# An antibody Fv against an archaeal PRC-barrel protein

A loop glutamate, reached by both antibody chains at once, marks this site on an archaeal PRC-barrel domain-containing protein. Everything said here about binding, structures and outcomes alike, comes from computational prediction rather than measurement.

Target sequence: MVKLILARQLAGRKLITNDGEEIGRLVDILINEKNGKLETLVVEPNPDNLTMRKMKKEEGLVYIPYTAILAASDYVIVDKKSFM

Starting Fv: VH: EVQLQESGPSLVKPSQTLSLTCSVTGDGFENDDFSWIRKFPGNKLEYMGYINSDGDAYYHPSLKSRISITRDTSKNQYYLQLNSVTTEDTATYYCASNTSFVWGAGTTVTVSS VL: DIVLTQSPATLSVTPGDSVSLSCRASQSVTIRFHWYQQKSHESPRLLIKYADQSVSGIPSRFSGSGSGTDFTLSINSVETEDFGMYFCQQARNHQSTFGGGTKLEIK

A model of the two together, with the target as the first chain:
């Protein structure tokens, strides 16, 4: 289970996959308006990451499920399988 | 690196439609999205809108009734249409990549009879 | 609409001075906020992205700070090539807007 960190404290942190790939950095977290739960990570893609170069962009950003988070500290660790 | 170049008429008459093309070349992100921005005399910038990789366009509310942003992905070209222009639409028009923040050189359009 | 208010409108300095340019948003934009420089007859050039992130090829004397509604661009030891217009941009909620600009000019 991922420890919940305040969304403001996570903004700006780098995202790294469970196999060590840097995919980008966190810009924002979107909330489900009906229940207040965190739903989506808004990520500035790393231009050197091949997967992120191909992912759909919206305003230059990539959207990844919040449930992809495995751990959060100085870095946000995400499960690669959850968004590929 | 991605490179963008705007093209189209430099003079358009009032009440006509302004049509511009953004040609995108070079090596950038796949599934990028592209914006249209204009700079008025007096150095004011206005974000007009953008089109995403699915072809969905989003527009500034003040322009929504007369703007259209479209694309031809086979040519890697992006298009701006602005209907019913007036002299207040006189500006330098830019396209830009939303992922790389690269802007084209801009094209100056004068709306005058 | 999110309104960006830049201040001052004009900043007159001597080369070597250190300066700060302010941009305030009418509501929070988180860090979806960028700084551009535009010199005469050129396209805008990105200086700082996402409030405080450096951009390759931009001199280190440029730095950004802030989040939410209050943002600052700092120029440490202004050089003669730095004179021109500076614009802030917010890019939240599909409705990007720009500030009115700050002109940096020689005293």
């Amino acid at each position: 289970m991922v420890k919940l960190i305040l969304a403001r404290q996570l903004a700006g942190r780098k995202l790294i996959t469970n196999d060590g790939e840097e995919i980008g950095r966190l810009v924002d977290i979107l909330i489900n308006e009906k229940n207040g739960k965190l739903e989506t990570l808004v990520v500035e893609p790393n231009p050197d990451n091949l997967t992120m170069r191909k992912m759909k962009k919206e305003e230059g950003l990539v959207y990844i499920p919040y449930t992809a988070i495995l751990a959060a500290s100085d870095y946000v660790i995400v499960d690669k399988k959850s968004f590929m | 690196e991605v490179q963008l170049q705007e093209s189209g008429p430099s003079l358009v008459k009032p009440s006509q439609t302004l049509s511009l093309t953004c040609s995108v070349t070079g090596d950038g992100f796949e599934n990028d999205d592209f914006s249209w921005i204009r700079k008025f005399p007096g150095n004011k910038l206005e974000y007009m809108g953008y089109i995403n990789s699915d072809g969905d366009a989003y527009y500034h509310p003040s322009l929504k009734s007369r703007i259209s942003i479209t694309r031809d992905t086979s040519k890697n070209q992006y298009y701006l249409q602005l209907n019913s222009v007036t002299t207040e639409d006189t500006a330098t028009y830019y396209c830009a990549s939303n992922t790389s923040f690269v802007w084209g050189a801009g094209t100056t359009v004068t709306v005058s009879s | 609409d999110i309104v960006l208010t830049q201040s001052p409108a004009t900043l007159s300095v001597t080369p070597g001075d250190s300066v700060s340019l302010s941009c305030r948003a009418s509501q929070s934009v988180t860090i979806r906020f960028h700084w551009y420089q535009q010199k005469s007859h050129e396209s805008p050039r990105l200086l700082i992205k996402y409030a405080d992130q450096s951009v390759s090829g931009i001199p280190s004397r440029f730095s950004g700070s802030g989040s939410g509604t209050d943002f600052t661009l700092s120029i440490n030891s202004v050089e003669t090539e730095d004179f021109g217009m500076y614009f802030c941009q917010q890019a939240r909620n599909h409705q990007s807007t720009f500030g009115g600009g700050t002109k940096l000019e020689i005293k």

Numbering runs sequentially along each chain. Antibody residues are labelled heavy or light, and all others belong to the target.

That glutamate is Glu59. It shares its loop with Lys56, Lys57 and Glu58, just past the helical Arg53 and Lys54. The heavy chain covers this stretch, while the light chain also reaches the strand residues Arg25, Val27 and Glu44.

## Heavy D33N+Y50F, light K49S

The binder bearing these swaps is predicted to engage the target far less tightly than the starting design, which is kept. Originally, heavy Asp33 hydrogen-bonds to the backbone of Glu59 and Gly60, heavy Tyr50 hydrogen-bonds to Glu58, and light Lys49 forms a salt bridge with Glu44. The swaps remove two charges and a hydroxyl, and the variant cannot be placed reliably, so the blame cannot be divided.

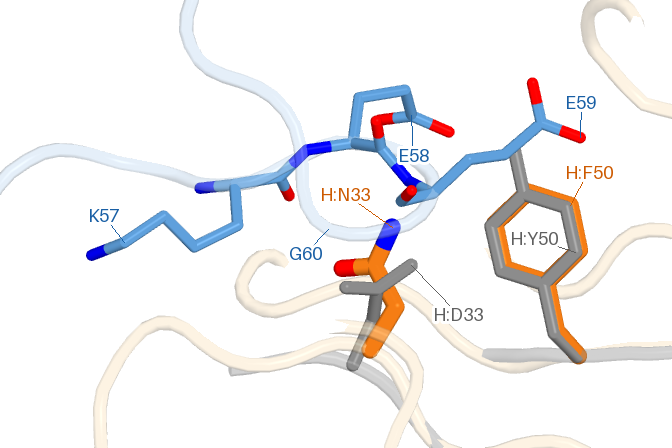
Heavy D33N+Y50F overlaid on the earlier pose near Glu58, Glu59 and Gly60, with old side chains gray, new ones orange and target residues blue. Here and below, any dashes link polar atoms that lie close in one sampled model; only those that persist from model to model count as bonds in the text.

## Heavy F29N, light F33L+Q53R

This mutant has enhanced predicted binding and becomes the best design so far. Light Gln53 only rests against Arg25, whereas the longer, positive arginine also forms a salt bridge with Glu44. The other two positions have no stable target contact before or after. The bridge is a plausible contributor, but no swap is tested alone.

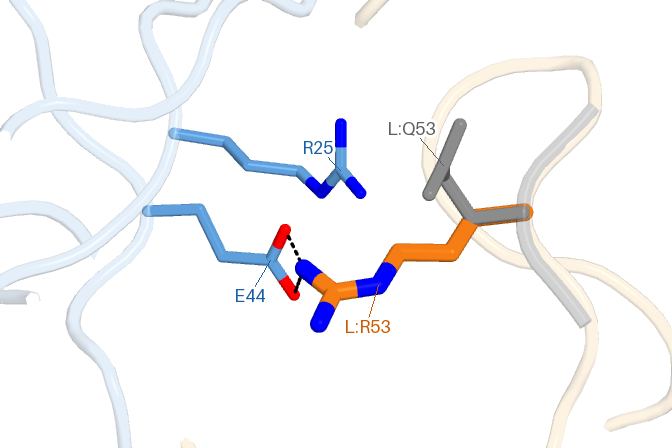
Light Q53R beside Arg25 and Glu44.

## Heavy Y50H+N98S, light H94N

With these swaps, predicted binding is sharply down against the best design so far, and they are dropped. Heavy Tyr50 and light His94 both touch Glu58, the tyrosine through a hydrogen bond, and neither replacement does. All three new residues lie against Glu59, so the thinner cover on Glu58 is a likely cost.

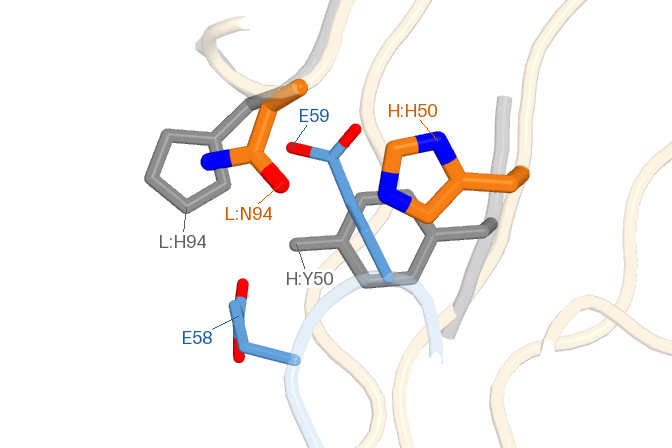
Light H94N and heavy Y50H beside Glu58 and Glu59.

## Light D52T+R53Q+S54L

This variant, set against the best design so far, is a roughly equivalent binder in prediction and is not adopted. Light Gln53 gives up the arginine's contact with Arg25 and trades its Glu44 salt bridge for a hydrogen bond. Light positions 52 and 54 stay off the target. A neutral partner for Glu44 apparently suffices in this setting.

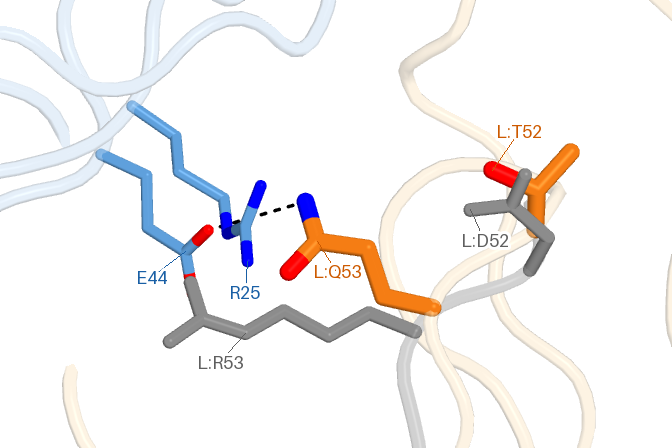
Light R53Q and D52T near Arg25 and Glu44.

## Light R92K

Checked in silico, light R92K looks like a wash, so the arginine stays. Both side chains only graze Glu59, and the swap preserves the positive charge, leaving little to change.

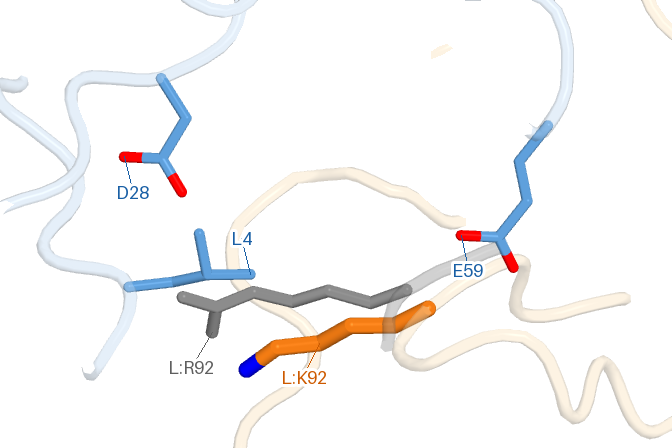
Light R92K near Asp28 and Glu59.

## Heavy S53H, light R32S

This variant behaves as a severely compromised binder in the model and is discarded. Light Arg32 pairs with Glu59 and lies against Leu61, while heavy Ser53 merely brushes Lys56. No dependable pose emerges after the swaps. Serine has neither arginine's charge nor its reach, making it the likelier culprit, though the added histidine may also matter.

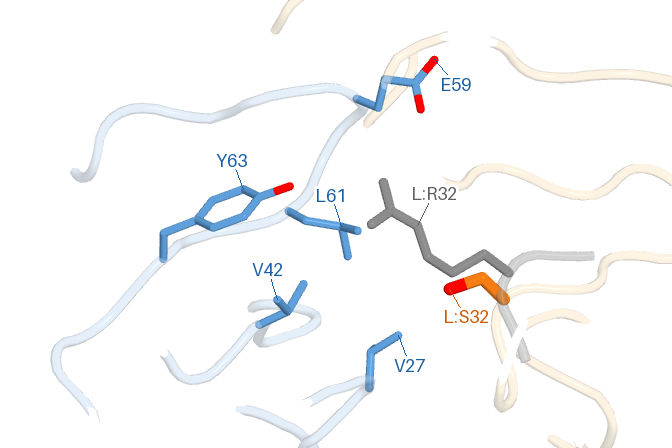
Light R32S near Val27, Glu59 and Leu61.

## Heavy N52S

The binder bearing heavy N52S is expected to engage the target far less tightly than the best design so far, so the asparagine stays. Its amide hydrogen-bonds to Glu58, whereas serine only skims Lys56 and Lys57. Heavy Tyr50 also stops packing against Glu58. Serine is probably too short to hold this glutamate, and a new bond from heavy Asp33 to the Glu58 backbone does not compensate.

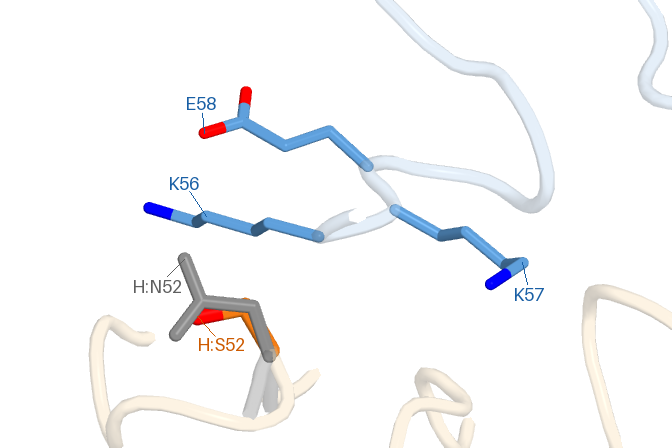
Heavy N52S beside Lys56, Lys57 and Glu58.

## Heavy N31S+S53Q, light Y50E

This mutant shows greatly diminished predicted binding and is set aside. Heavy Asn31 bonds to the backbone of Lys54 and Lys57, heavy Ser53 is peripheral, and light Tyr50 lies across Val27, Glu44 and Leu61. The variant has no trustworthy pose. A glutamate would suit that greasy, partly acidic patch poorly, but shortening heavy Asn31 could hurt too.

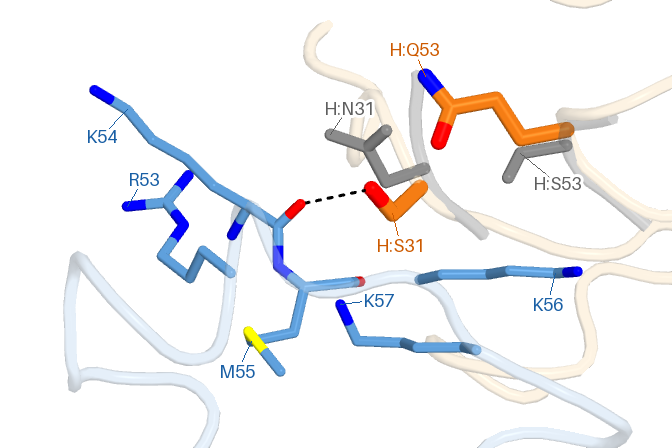
Heavy N31S+S53Q along the stretch from Arg53 to Lys57.

## Heavy Y50F, light Y50F

With both tyrosines swapped, computed binding is down against the best design so far, and neither swap is kept. Light Phe50 retains the packing on Val27, Glu44 and Leu61. Heavy Phe50, lacking the hydroxyl, loses Glu58, and heavy Asn52 and light His94 stop packing against it too. This points to the heavy-chain hydroxyl as the more important one.

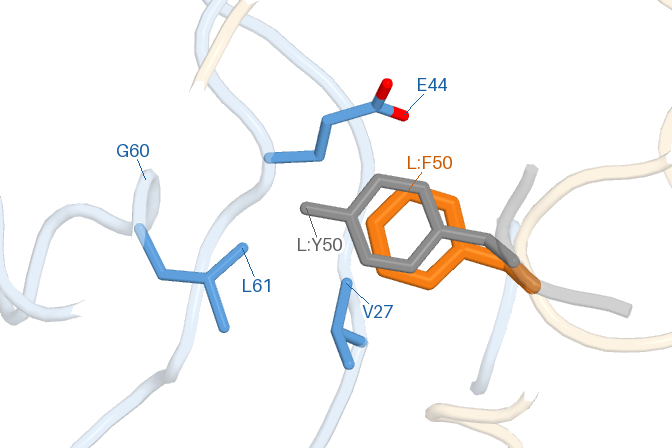
Light Y50F beside Val27, Glu44 and Leu61.

## Heavy G28N

The heavy G28N variant is predicted to bind about as well as the best design so far and is not carried forward. Glycine only brushes Arg53, and asparagine makes no lasting contact, so the amide seems to add nothing.

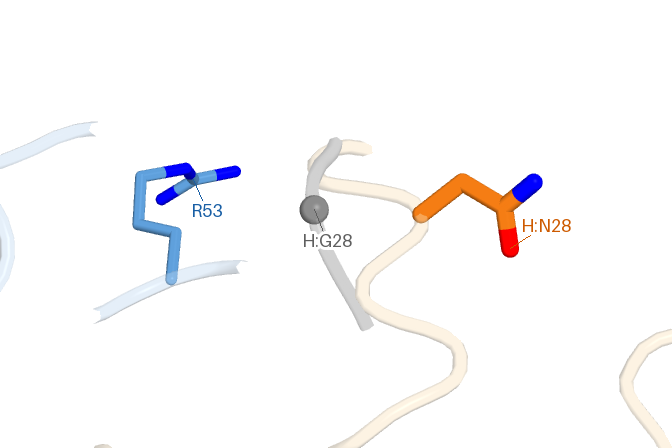
Heavy G28N near Arg53.

## Heavy Y50K, light Q95K

Checked in silico, this pair looks like a downgrade and is dropped. Heavy Lys50 forms a salt bridge with Glu59 but gives up the tyrosine's hold on Glu58, and heavy Asp33 now sits close to the like-charged Glu59. Light position 95 loses its faint touch on Glu59. An extra bridge there seems a poor trade for Glu58.

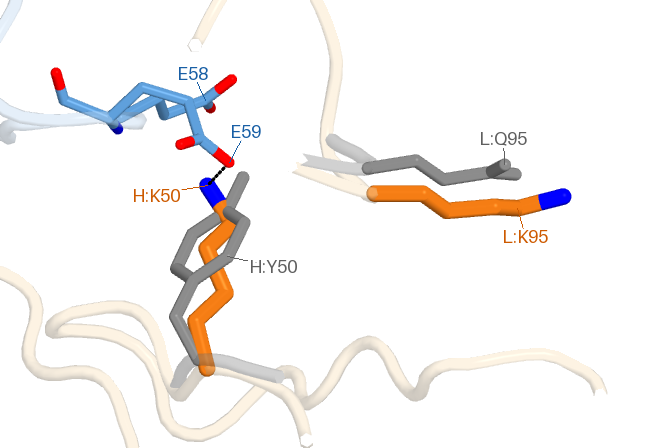
Heavy Y50K and light Q95K near Glu58 and Glu59.

## Light T30G

Variant light T30G behaves as an improved binder in the model and becomes the best design so far. Threonine only grazes Asp28, and glycine has no stable contact, so the contacts do not explain the gain. Glycine's backbone freedom may help CDR-L1 settle.

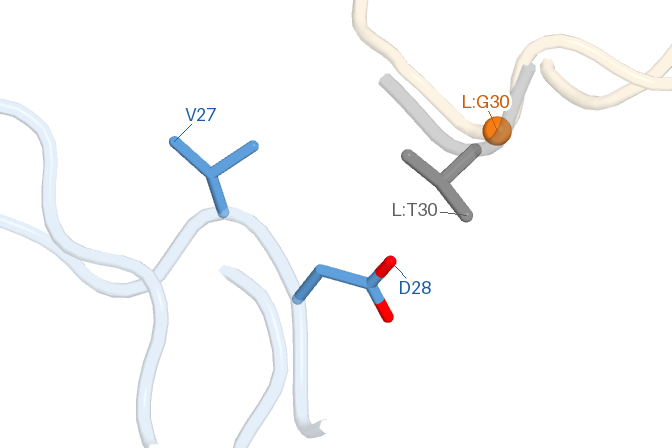
Light T30G near Val27 and Asp28.

## Heavy G28P+G55E

The binder bearing this pair is predicted to engage the target more tightly than the best design so far, and replaces it. Neither glycine has a stable contact. Heavy Pro28 hydrogen-bonds to Arg53 through its backbone, while heavy Glu55 stays off the target. Heavy Asp32 also gains a salt bridge with Lys57, and heavy Asn52 now rests against Lys56. Proline may stiffen CDR-H1 in a useful shape, though the swaps are not tested separately.

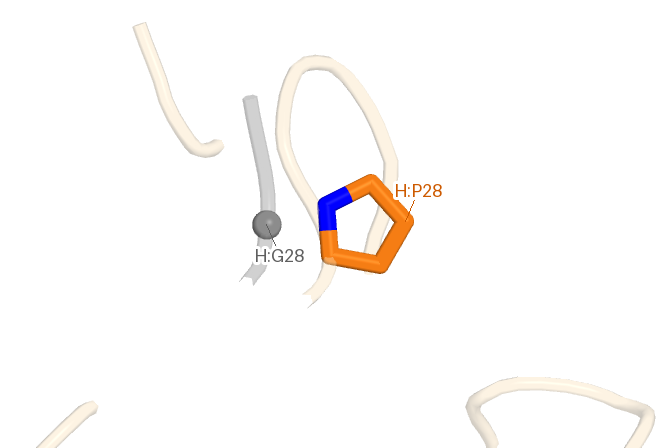
Heavy G28P, with no target residue close enough to be drawn.

## Light R53N

Mutant light R53N has diminished predicted binding, so the arginine is retained. By now light Arg53 bridges to Glu44, bonds to the Leu26 backbone and lies against Arg25 despite their like charges. Asparagine hardly reaches Arg25 or Glu44. Light Arg32 also loses its bridge to Glu59, although light Arg92 gains one to Asp28. Since glutamine was tolerated earlier, length may matter more here than charge.

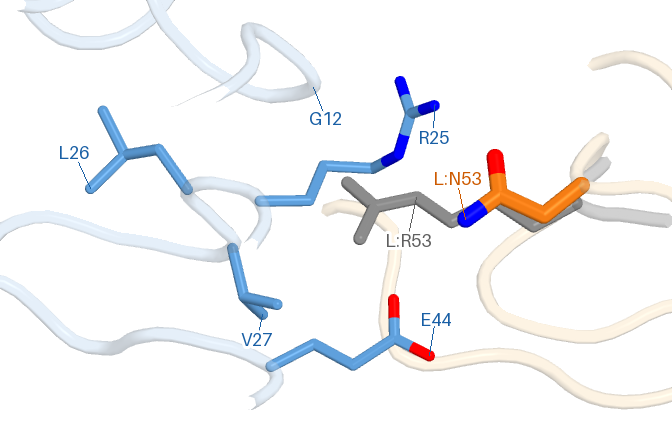
Light R53N beside Arg25, Leu26 and Glu44.

## Heavy D27W, light R53Q

With these swaps, modelled binding is down against the best design so far, and both are dropped. Heavy Asp27 forms a salt bridge with the target's Arg53, while tryptophan finds no lasting contact. Light Gln53 hydrogen-bonds to Arg25 but lacks the arginine's links to Leu26 and, this time, Glu44. Either loss could account for the result.

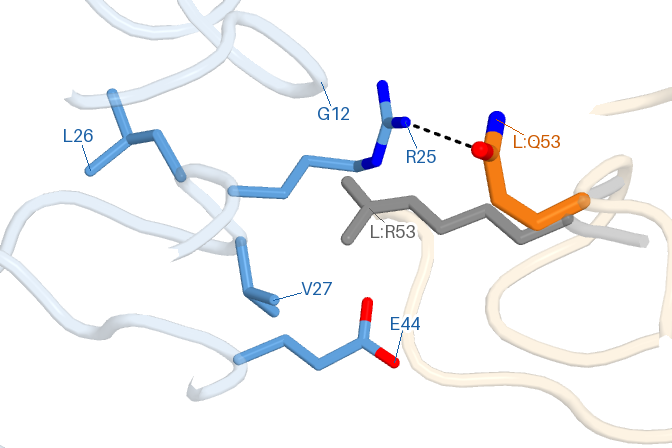
Light R53Q beside Arg25, Leu26 and Glu44.

## Heavy N29Y, light H94N

This variant, set against the best design so far, is a weaker predicted binder and is not kept. Heavy Asn29 has come to hydrogen-bond with the backbone of the target's Arg53. Tyrosine instead leans on Pro47, Arg53 and Lys57, and heavy Asp27 and Pro28 lose their bonds to Arg53. Light Asn94 keeps the backbone bond to Glu59 but loses Glu58. The added aromatic packing apparently cannot offset these losses.

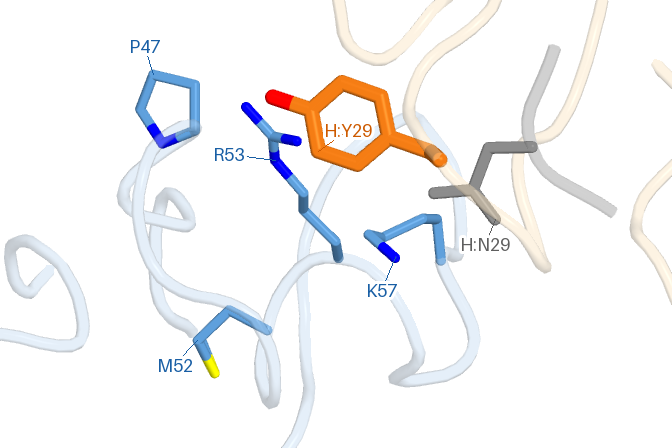
Heavy N29Y among Pro47, Arg53 and Lys57.

## Light I31D+N93R

Checked in silico, this pair looks like a major downgrade and is discarded. Light Ile31 sits against Val27, and light Asn93 only skims Glu59. The variant cannot be positioned with confidence. Putting a charge against a hydrophobic valine is the likelier problem, though the arginine is not cleared.

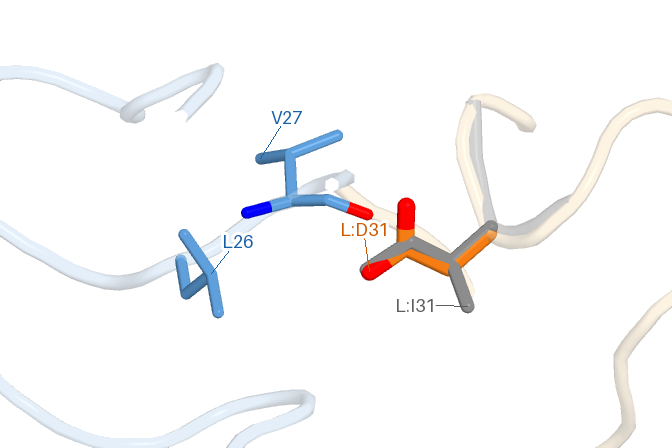
Light I31D overlaid on the earlier pose near Leu26 and Val27.

## Heavy Y50F+N52E

This variant behaves as a much poorer binder in the model, leaving the best design so far unchanged. Heavy Tyr50 and Asn52 both hydrogen-bond to Glu58. Phenylalanine cannot donate such a bond, and glutamate would probably repel Glu58, which fits the absence of a reliable pose.

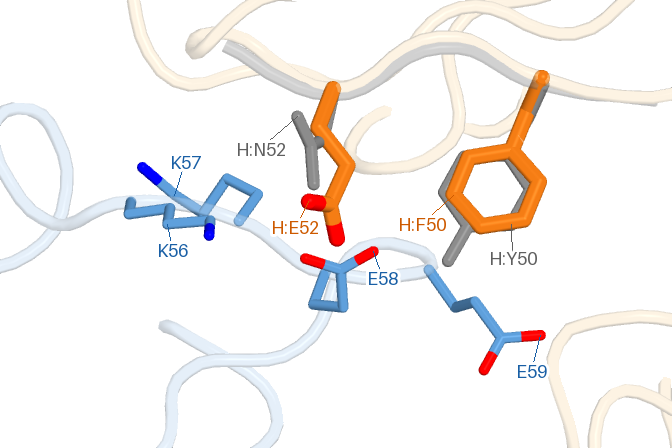
Heavy N52E+Y50F overlaid on the earlier pose near Lys56, Glu58 and Glu59.

## The overall best design

The best design carries heavy G28P+F29N+G55E and light T30G+F33L+Q53R. It is predicted to bind far better than the start, with a confidently modelled interface.

Final Fv: VH: EVQLQESGPSLVKPSQTLSLTCSVTGDPNENDDFSWIRKFPGNKLEYMGYINSDEDAYYHPSLKSRISITRDTSKNQYYLQLNSVTTEDTATYYCASNTSFVWGAGTTVTVSS VL: DIVLTQSPATLSVTPGDSVSLSCRASQSVGIRLHWYQQKSHESPRLLIKYADRSVSGIPSRFSGSGSGTDFTLSINSVETEDFGMYFCQQARNHQSTFGGGTKLEIK

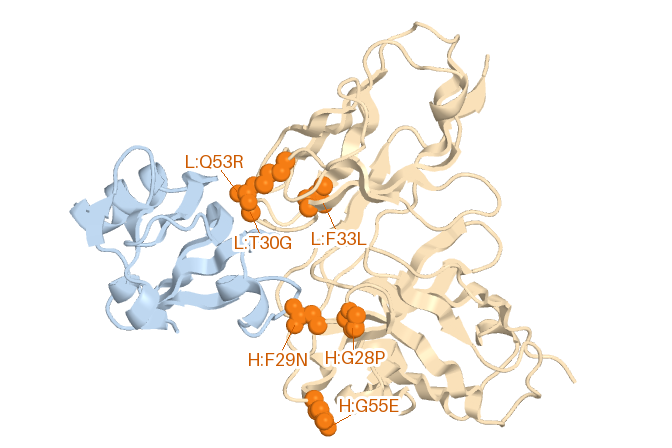
The whole final complex, with the target pale blue, the binder pale orange and side chains that differ from the start as orange spheres.

## What this target wants

The predictions favor hydrogen-bond donors that reach Glu58: asparagine at heavy 52 and tyrosine at heavy 50, with light His94 packed alongside. Around Glu59, they favor light Arg32 for the charge and heavy Asp33 for the loop backbone.

On the basic stretch, the preferred design pairs heavy Asp27, Asp32 and Asp54 with Arg53, Lys57 and Lys56 respectively, while heavy Pro28, Asn29 and Asn31 add hydrogen bonds. Across the strands, it places hydrophobic light Ile31 and aromatic light Tyr50 on Val27, and long positive side chains at light 49 and 53 beside Glu44. Glycine is favored at light 30, for reasons the contacts leave open.

The predictions most directly disfavor shortening heavy Asn52 or light Arg53. Evidence from combined swaps also argues against replacing heavy Tyr50, putting acids against Val27 or Glu58, and trading the polar contacts of CDR-H1 for aromatic bulk.